# Reading a nanobody interface, substitution by substitution

The target, a DUF6471 domain-containing protein from Chitinibacteraceae: MEEPQESVNNEKKKQRQIAEDWEQHAKRILKAELVLSGMTYQVLANKLADMGIKDSPTAIANRISRGKFSFAFFLQCMAAMEVAEIQLKENRLSGPYSALSGLR

The starting binder, a nanobody (VHH): QVQLVESGGGLVQAGGSLRLSCAASGITGIIASMAWYRQDPGKQRALVARIFYYGNTEYDDSVKGRFTISRDNAKNTVHLQMNSLKPEDTAVYYCNAVRAKDGTEYWGQGTQVTVSS

Predicted starting complex, target first:
Amino acid sequence: MEEPQESVNNEKKKQRQIAEDWEQHAKRILKAELVLSGMTYQVLANKLADMGIKDSPTAIANRISRGKFSFAFFLQCMAAMEVAEIQLKENRLSGPYSALSGLR
Amino acid sequence: QVQLVESGGGLVQAGGSLRLSCAASGITGIIASMAWYRQDPGKQRALVARIFYYGNTEYDDSVKGRFTISRDNAKNTVHLQMNSLKPEDTAVYYCNAVRAKDGTEYWGQGTQVTVSS
């Protein structure tokens, strides 16, 4: 028995919203580490380039802003910032993050 | 309820050393950065040194090599070791802290540093 087209569309919208919520979560985590490290996107780009990872500061900012970056990219950023450990639990979500006023 | 309490200022002869300390209390969450600013009469406060949560630092060019900033994240304290002091280092020094969550800045009351020739 096939599902109605409207029901399939509603399920797709639900799945897209869930993905967007997690993408925002990933963005907040990575941006929080930038704030705690005191890095600009230019400095991050320079450090990534020293590791052989060539992206412009604008490309890096856009990738982070979308929250769709790979875990490998996340690890590259953590290495560039020399961050060995992060917390992913609920207390981390109430911990460090910027209102973005100091991050360009 | 937020307090930044500064100490360690005073009078010292040129070539001497002072260690400034600041303890922050009442700030909820993580302090993204702590810093020392100086203020000369009739001027805006100017950054002297800043240290971020993970230990990265920024220094004004005039103090590089002479001043060292450090922080203890567990105690929310920041220190400024001031070596090879010069008369031009004379100023009121202010502790600054920035809350990571929303970027709110907090300031201490200021401590006088006077370097006599």
């Amino acid at each position: 028995m096939e599902e109605p087209q409207e029901s399939v569309n509603n399920e797709k919208k639900k799945q897209r919203q869930i993905a967007e919520d997690w993408e925002q979560h990933a963005k907040r985590i990575l941006k929080a580490e930038l704030v705690l490290s005191g890095m600009t996107y230019q400095v991050l780009a320079n450090k990534l380039a020293d590791m052989g990872i060539k992206d412009s500061p604008t490309a890096i900012a856009n990738r982070i802003s979308r929250g769709k970056f790979s875990f490998a990219f996340f690890l590259q950023c953590m290495a560039a910032m020399e961050v060995a450990e992060i917390q992913l639990k609920e207390n981390r979500l109430s911990g460090p993050y910027s209102a973005l006023s100091g991050l360009r | 309820q937020v307090q930044l309490v500064e100490s360690g200022g005073g009078l010292v002869q040129a070539g001497g050393s002072l260690r400034l300390s600041c303890a922050a209390s009442g700030i909820t969450g993580i302090i993204a950065s702590m810093a020392w600013y100086r203020q000369d009469p009739g001027k805006q406060r100017a950054l002297v040194a800043r240290i971020f949560y993970y230990g990265n630092t920024e220094y004004d060019d005039s103090v590089k090599g002479r001043f060292t900033i450090s922080r203890d994240n567990a105690k929310n304290t920041v220190h400024l070791q001031m070596n090879s002091l010069k008369p031009e280092d004379t100023a009121v020094y202010y502790c600054n802290a920035v809350r990571a969550k929303d970027g709110t800045e907090y300031w201490g009351q200021g401590t006088q540093v006077t370097v006599s020739s």

Residues are numbered sequentially along each chain, not by an antibody scheme. All structures and effects described here are computed, and none comes from experiment.

The starting binder sits against a helical stretch of the target containing E33, L36 and S37, with G38 and V83 on nearby loops. Its CDR2 supplies most contacts, through F52, Y53, Y54 and N56, while I30 of CDR1 rests on target L36. Each mutant is built from and compared with the template, meaning the best design so far.

## Y53->K

Is it true that Y53->K would leave predicted binding unaffected?

Prediction: No, binding would drop.

In CDR2, Y53 packs against target L36 and shares a backbone hydrogen bond with it. The lysine mutant has no reliable pose. Lysine could make the same backbone bond, so the missing ring is the likelier cause.

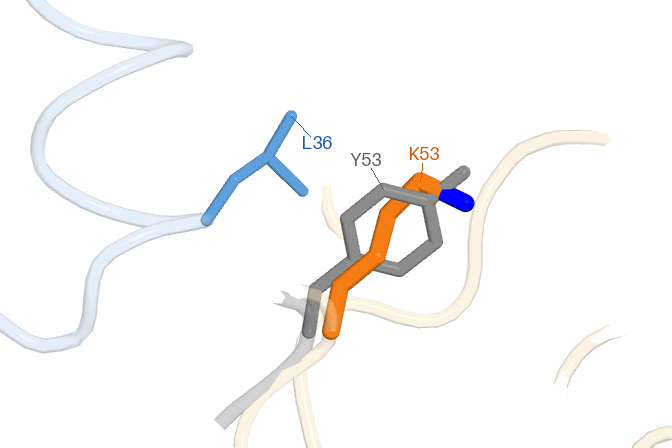
Y53->K beside target L36, with the old side chain gray, the new one orange and target residues blue. Throughout, dashed lines are the polar contacts of just the one model drawn; a bond that most other predictions lack is treated as absent in the text.

## Y54->W

If we swap in Y54->W, does the modelled binder hold on any differently?

Prediction: Yes, it loses much of its hold.

This CDR2 tyrosine hydrogen-bonds to target E33 and the L36 backbone, and lies against E33, L36, S37 and V83. With tryptophan, no convincing complex emerges. The larger ring lacks the hydroxyl and may fit poorly.

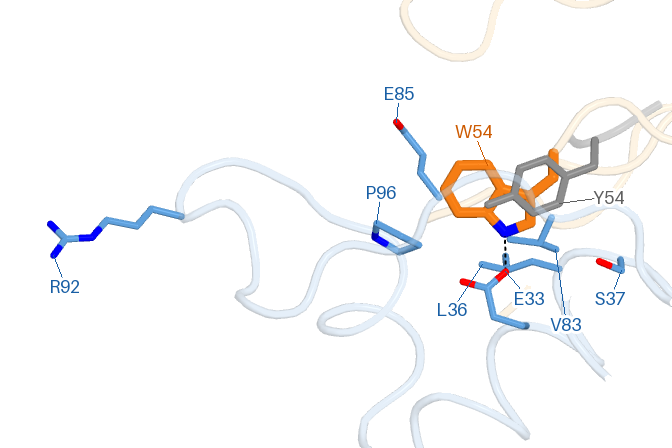
Y54->W among target E33, L36, S37 and V83.

## A32->L

Suppose you are deciding whether to order A32->L, in CDR1. Should you expect better or worse binding?

Prediction: Worse; binding drops sharply.

The binder's A32 only grazes target V35 and L36. Leucine might seem a good partner for them, but the mutant cannot be placed with confidence, perhaps for lack of room.

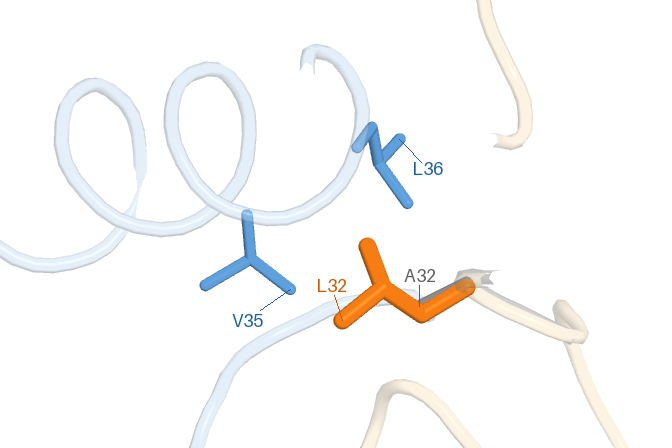
A32->L near target V35 and L36, laid onto the template's pose.

## I30->Y, Y53->F and D102->E

Which tag fits this mutant: better, worse or tie?

Prediction: Worse.

Binder I30 and Y53 both lean on target L36, while D102 in CDR3 has no lasting contact. The mutant's pose is uncertain. Tyrosine adds bulk and phenylalanine removes a hydroxyl, but their effects cannot be separated.

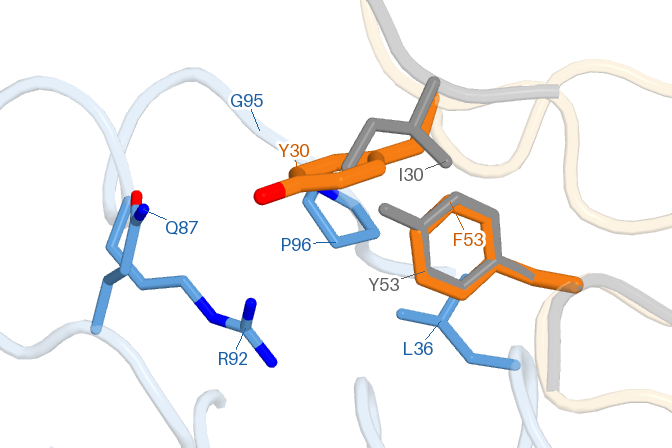
I30->Y and Y53->F near target L36 and R92, laid onto the template's pose.

## Y54->R and K101->Q

Would Y54->R with K101->Q leave predicted binding unaffected?

Prediction: No, binding would rise greatly.

Arginine forms a salt bridge with target E33, where tyrosine offered a hydrogen bond. It keeps the L36 backbone bond and the packing on L36, S37 and V83, although it comes near the target's positive R92. In CDR3, K101 brushed target S94, and glutamine makes no steady contact.

The salt bridge is a plausible explanation, but the substitutions were not tested apart. Both enter the template.

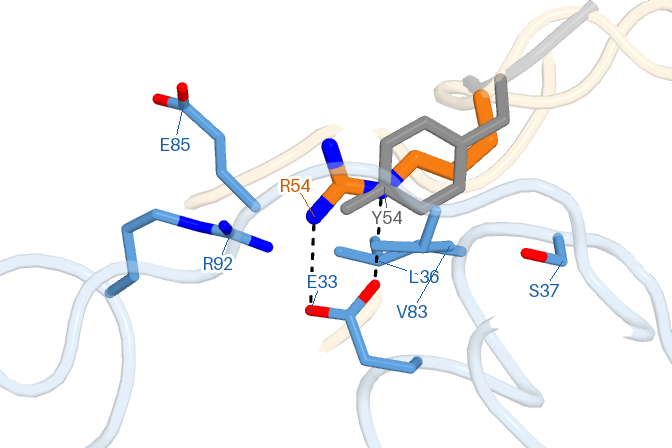
Y54->R among target E33, L36, S37, V83 and R92.

## G103->S

With G103->S swapped in, does the modelled hold change?

Prediction: Not really; it is much as before.

Neither residue at this CDR3 position engages the target consistently. The template keeps glycine.

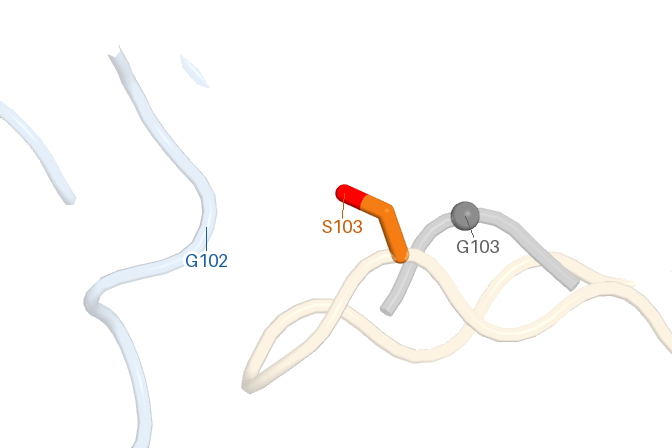
Binder G103->S near target G102.

## F52->S

If you ordered F52->S, should you expect better or worse binding than the template's?

Prediction: Worse; binding drops.

In CDR2, F52 covers target S37 and G38. Serine still touches S37 and gains hydrogen bonds to the L36 and S37 backbone, but leaves G38. Glycine exposes a flat stretch of backbone, and a ring lying across it seems worth more than the new bonds.

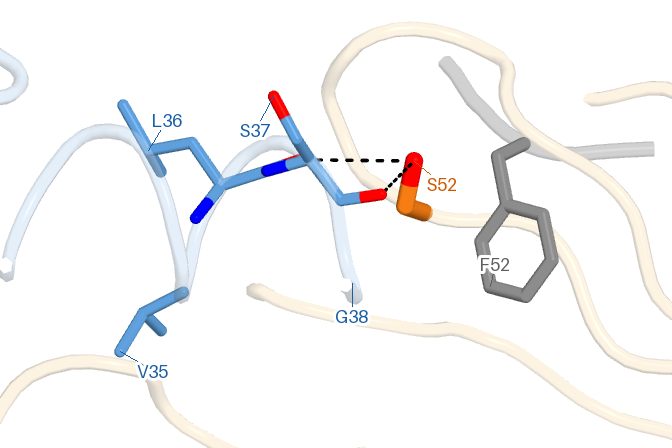
F52->S beside target L36, S37 and G38.

## A32->E, F52->T and Y53->R

Is this combination better, worse or a tie?

Prediction: Much worse.

No dependable pose remains. The mutant gives up the rings that cover target L36, S37 and G38, and puts a charge at binder position 32, beside nonpolar target V35 and L36. Any of these could contribute.

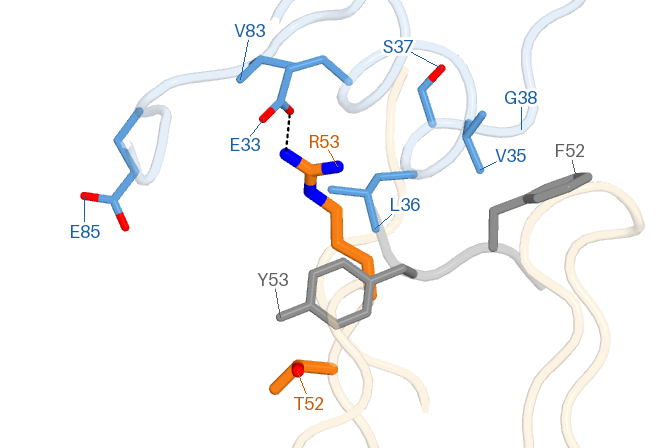
Y53->R and F52->T near target L36, S37 and G38.

## I30->Y, F52->L and Y53->F

Is it true that these substitutions would leave predicted binding alone?

Prediction: No, binding would fall steeply.

In this template, I30 packs on target R92, F52 on S37 and G38, and Y53 on L36. The replacements are all fairly hydrophobic, yet the mutant finds no clear placement. Shape may matter as much as greasiness.

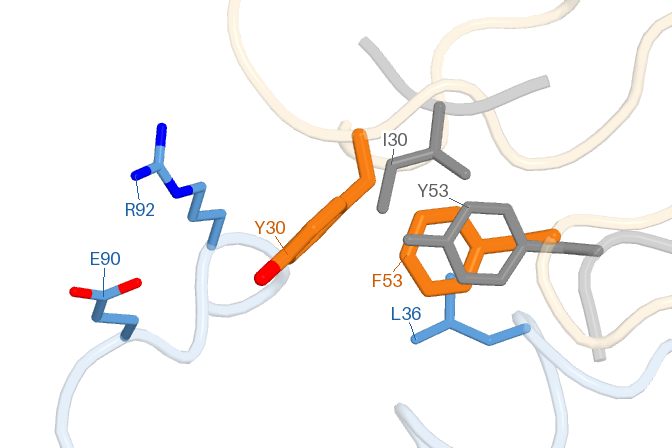
I30->Y and Y53->F near target L36, E90 and R92.

## F52->T, R54->N and A100->Y

If we swap these in, does the modelled binder grip differently?

Prediction: Yes, its grip weakens greatly.

Threonine lacks the ring that lies on target S37 and G38, and asparagine cannot form a salt bridge with E33. In CDR3, tyrosine replaces an alanine that just reaches target V35 and L36. The pose becomes unreliable, with no single cause identifiable.

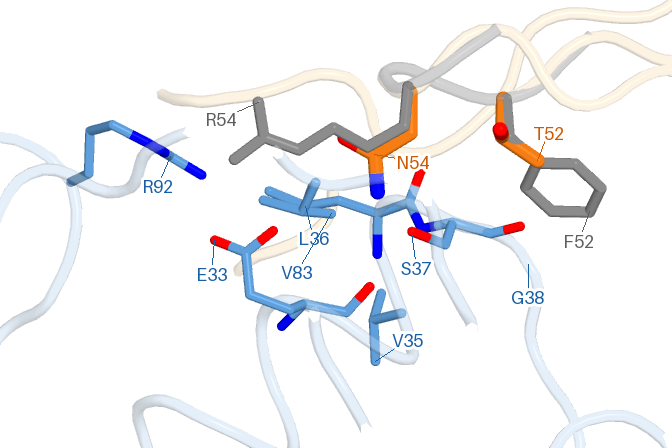
R54->N and F52->T near target E33, S37 and G38, laid onto the template's pose.

## F52->R, R54->G and A100->G

Before ordering this mutant, would you expect better or worse binding?

Prediction: Far worse.

The ring over target S37 and G38 goes, as do the side chain that reaches E33 and the methyl near V35 and L36. No credible complex results. Arginine at 52 apparently cannot make up for these losses.

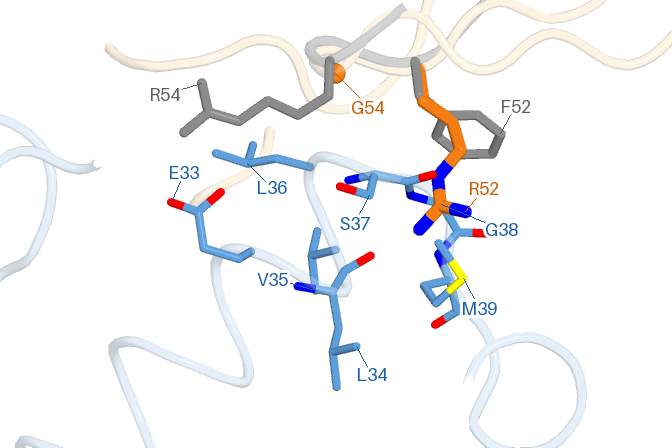
F52->R and R54->G near target E33, L36, S37 and G38, laid onto the template's pose.

## S33->N, A100->L and D102->S

How would you tag this mutant: better, worse or tie?

Prediction: Better.

Where alanine hardly touched, the binder's L100 packs on target A32, V35 and L36, a nonpolar patch suited to leucine. Binder S102 now skims target A99, and position 33 in CDR1 still has no stable contact. R54 also gains a hydrogen bond to the backbone of target E85.

Leucine is the likeliest contributor, though this mutant alone cannot show that. All three substitutions are carried forward.

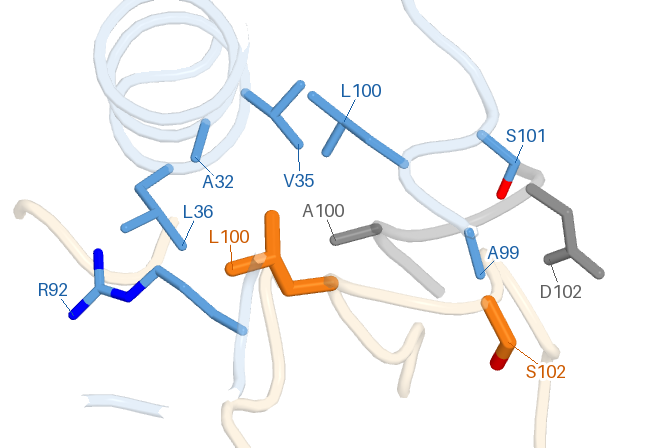
Binder A100->L and D102->S near target A32, V35, L36 and A99.

## E105->D

Would E105->D leave predicted binding unaffected?

Prediction: Yes, essentially unaffected.

This CDR3 side chain shortens but keeps its charge, and neither version holds a target contact. Glutamate stays.

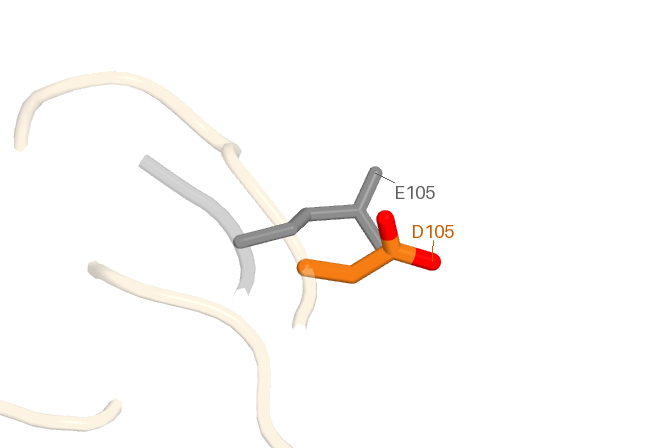
E105->D, with no target residue close enough to draw.

## R54->T

Does swapping in R54->T alter the modelled hold?

Prediction: Yes, much of it is lost.

R54 pairs with target E33, bonds to the L36 and E85 backbone, and packs on L36, S37 and V83. The threonine mutant has no trustworthy pose, probably because a short, neutral side chain cannot span this site.

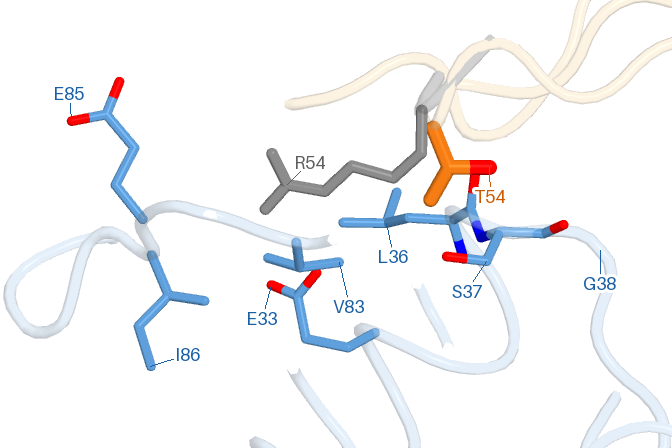
R54->T among target E33, L36, V83 and E85, laid onto the template's pose.

## R54->K

You are considering an order for R54->K. Is it expected to bind better or worse?

Prediction: Worse; binding drops a long way.

Lysine keeps the salt bridge to target E33, the L36 backbone bond and the packing on L36 and S37. It loses V83 and the E85 bond, and sits near positive R92. The pose shifts, bringing binder L100 onto target Y97 but breaking the bond from binder N56 to the S37 backbone.

Charge alone therefore seems insufficient. Arginine's longer reach and flat, hydrogen-bonding tip probably matter too.

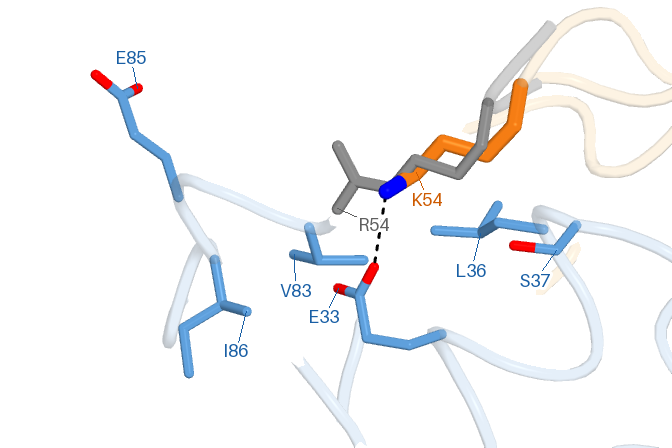
R54->K among target E33, L36, S37, V83 and E85.

## F52->Q

Does F52->Q rate as better, worse or a tie?

Prediction: Much worse.

With flexible, polar glutamine in place of the ring on target S37 and G38, the pose is left in doubt. As with serine, the lost flat surface may be responsible.

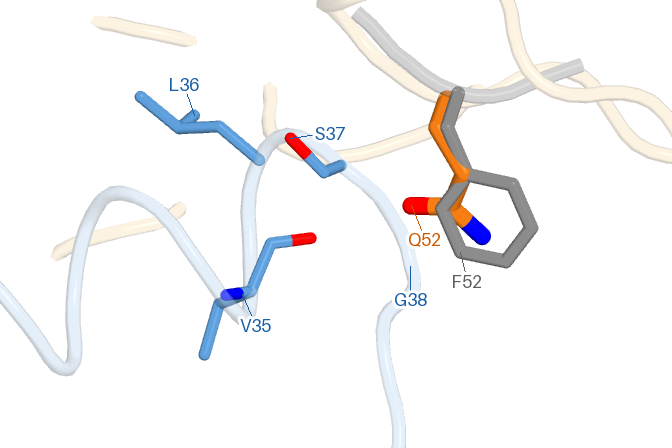
F52->Q beside target L36, S37 and G38.

## T104->P

Is it true that T104->P would leave predicted binding unchanged?

Prediction: No, binding would rise.

Neither residue makes steady contact with the target, so direct contacts do not explain the gain. The pose does shift, and proline may act by restricting the shape of CDR3.

In the new pose, binder L100 also packs on target Y97 and pairs backbones with S98. Binder R99 bonds to S98 too, and binder S102 to target P96. This mutant becomes the template.

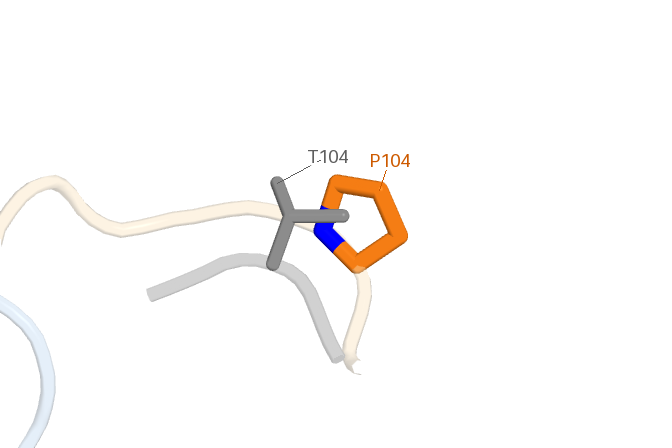
T104->P, with the old binder laid onto the new pose and no target residue close enough to draw.

## R50->I, E58->T and L100->F

With these swapped in, does the modelled binder hold on differently?

Prediction: Yes, far less well.

F100 still packs on target A32, V35 and L36, but loses Y97 and the S98 bond. In CDR2, position 50 has no steady contact either way, and T58 gives up a faint touch on target G102 and L103.

As the pose moves, binder R54 loses its bond to target E85, and binder N56 trades its S37 bond for packing. The larger ring may displace the binder, but the other substitutions could share responsibility.

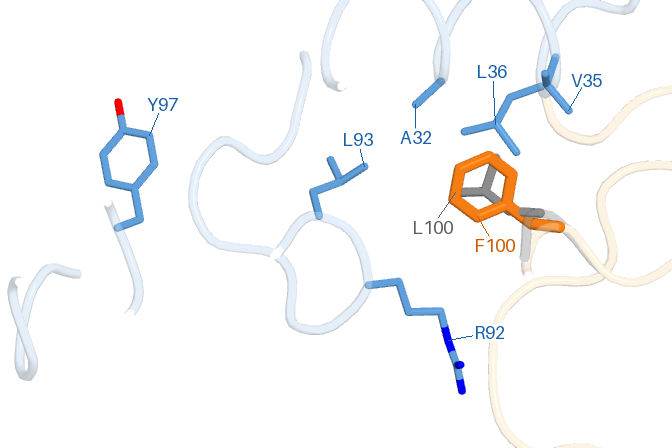
Binder L100->F beside target A32, V35, L36 and Y97.

## L100->A

If you ordered L100->A, would you expect better or worse binding?

Prediction: Worse; binding drops.

Alanine only brushes target V35 and L36, and loses A32, Y97 and the S98 bond. The pose shifts, and binder R54 lets go of target E85. This lone substitution isolates leucine's contribution, which probably comes from filling the nonpolar patch.

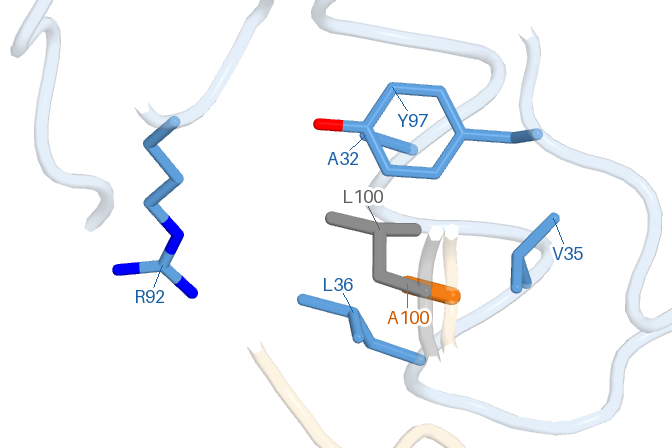
Binder L100->A beside target A32, V35, L36 and Y97.

## The resulting design

The best design carries S33->N, Y54->R, A100->L, K101->Q, D102->S and T104->P. It is predicted to bind far better than the starting binder, with a confidently modelled interface.

Its sequence: QVQLVESGGGLVQAGGSLRLSCAASGITGIIANMAWYRQDPGKQRALVARIFYRGNTEYDDSVKGRFTISRDNAKNTVHLQMNSLKPEDTAVYYCNAVRLQSGPEYWGQGTQVTVSS

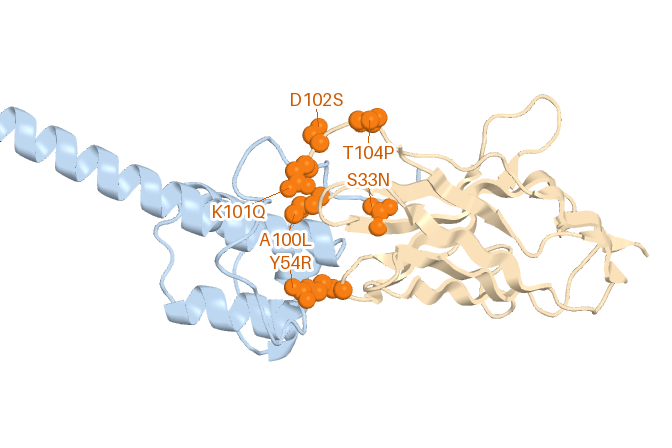
The final complex, with the target pale blue, the binder pale orange and the side chains that differ from the start as orange spheres.

## What this target wants

The predictions favor a CDR2 that wraps target L36, S37 and G38. That means phenylalanine at binder position 52, tyrosine at 53, and N56 bonded to the S37 backbone. At 54 they favor arginine, which reaches target E33, V83 and the E85 backbone together.

In CDR3 they favor leucine at 100, against target A32, V35, L36 and Y97, with backbone bonds from the loop to target P96 and S98. Proline at binder position 104 appears to help indirectly, while conservative changes at 103 and 105 make little difference.

They argue against polar replacements for the CDR2 rings, against lysine, threonine or tryptophan at 54, against enlarging the binder's A32, and against shrinking its L100.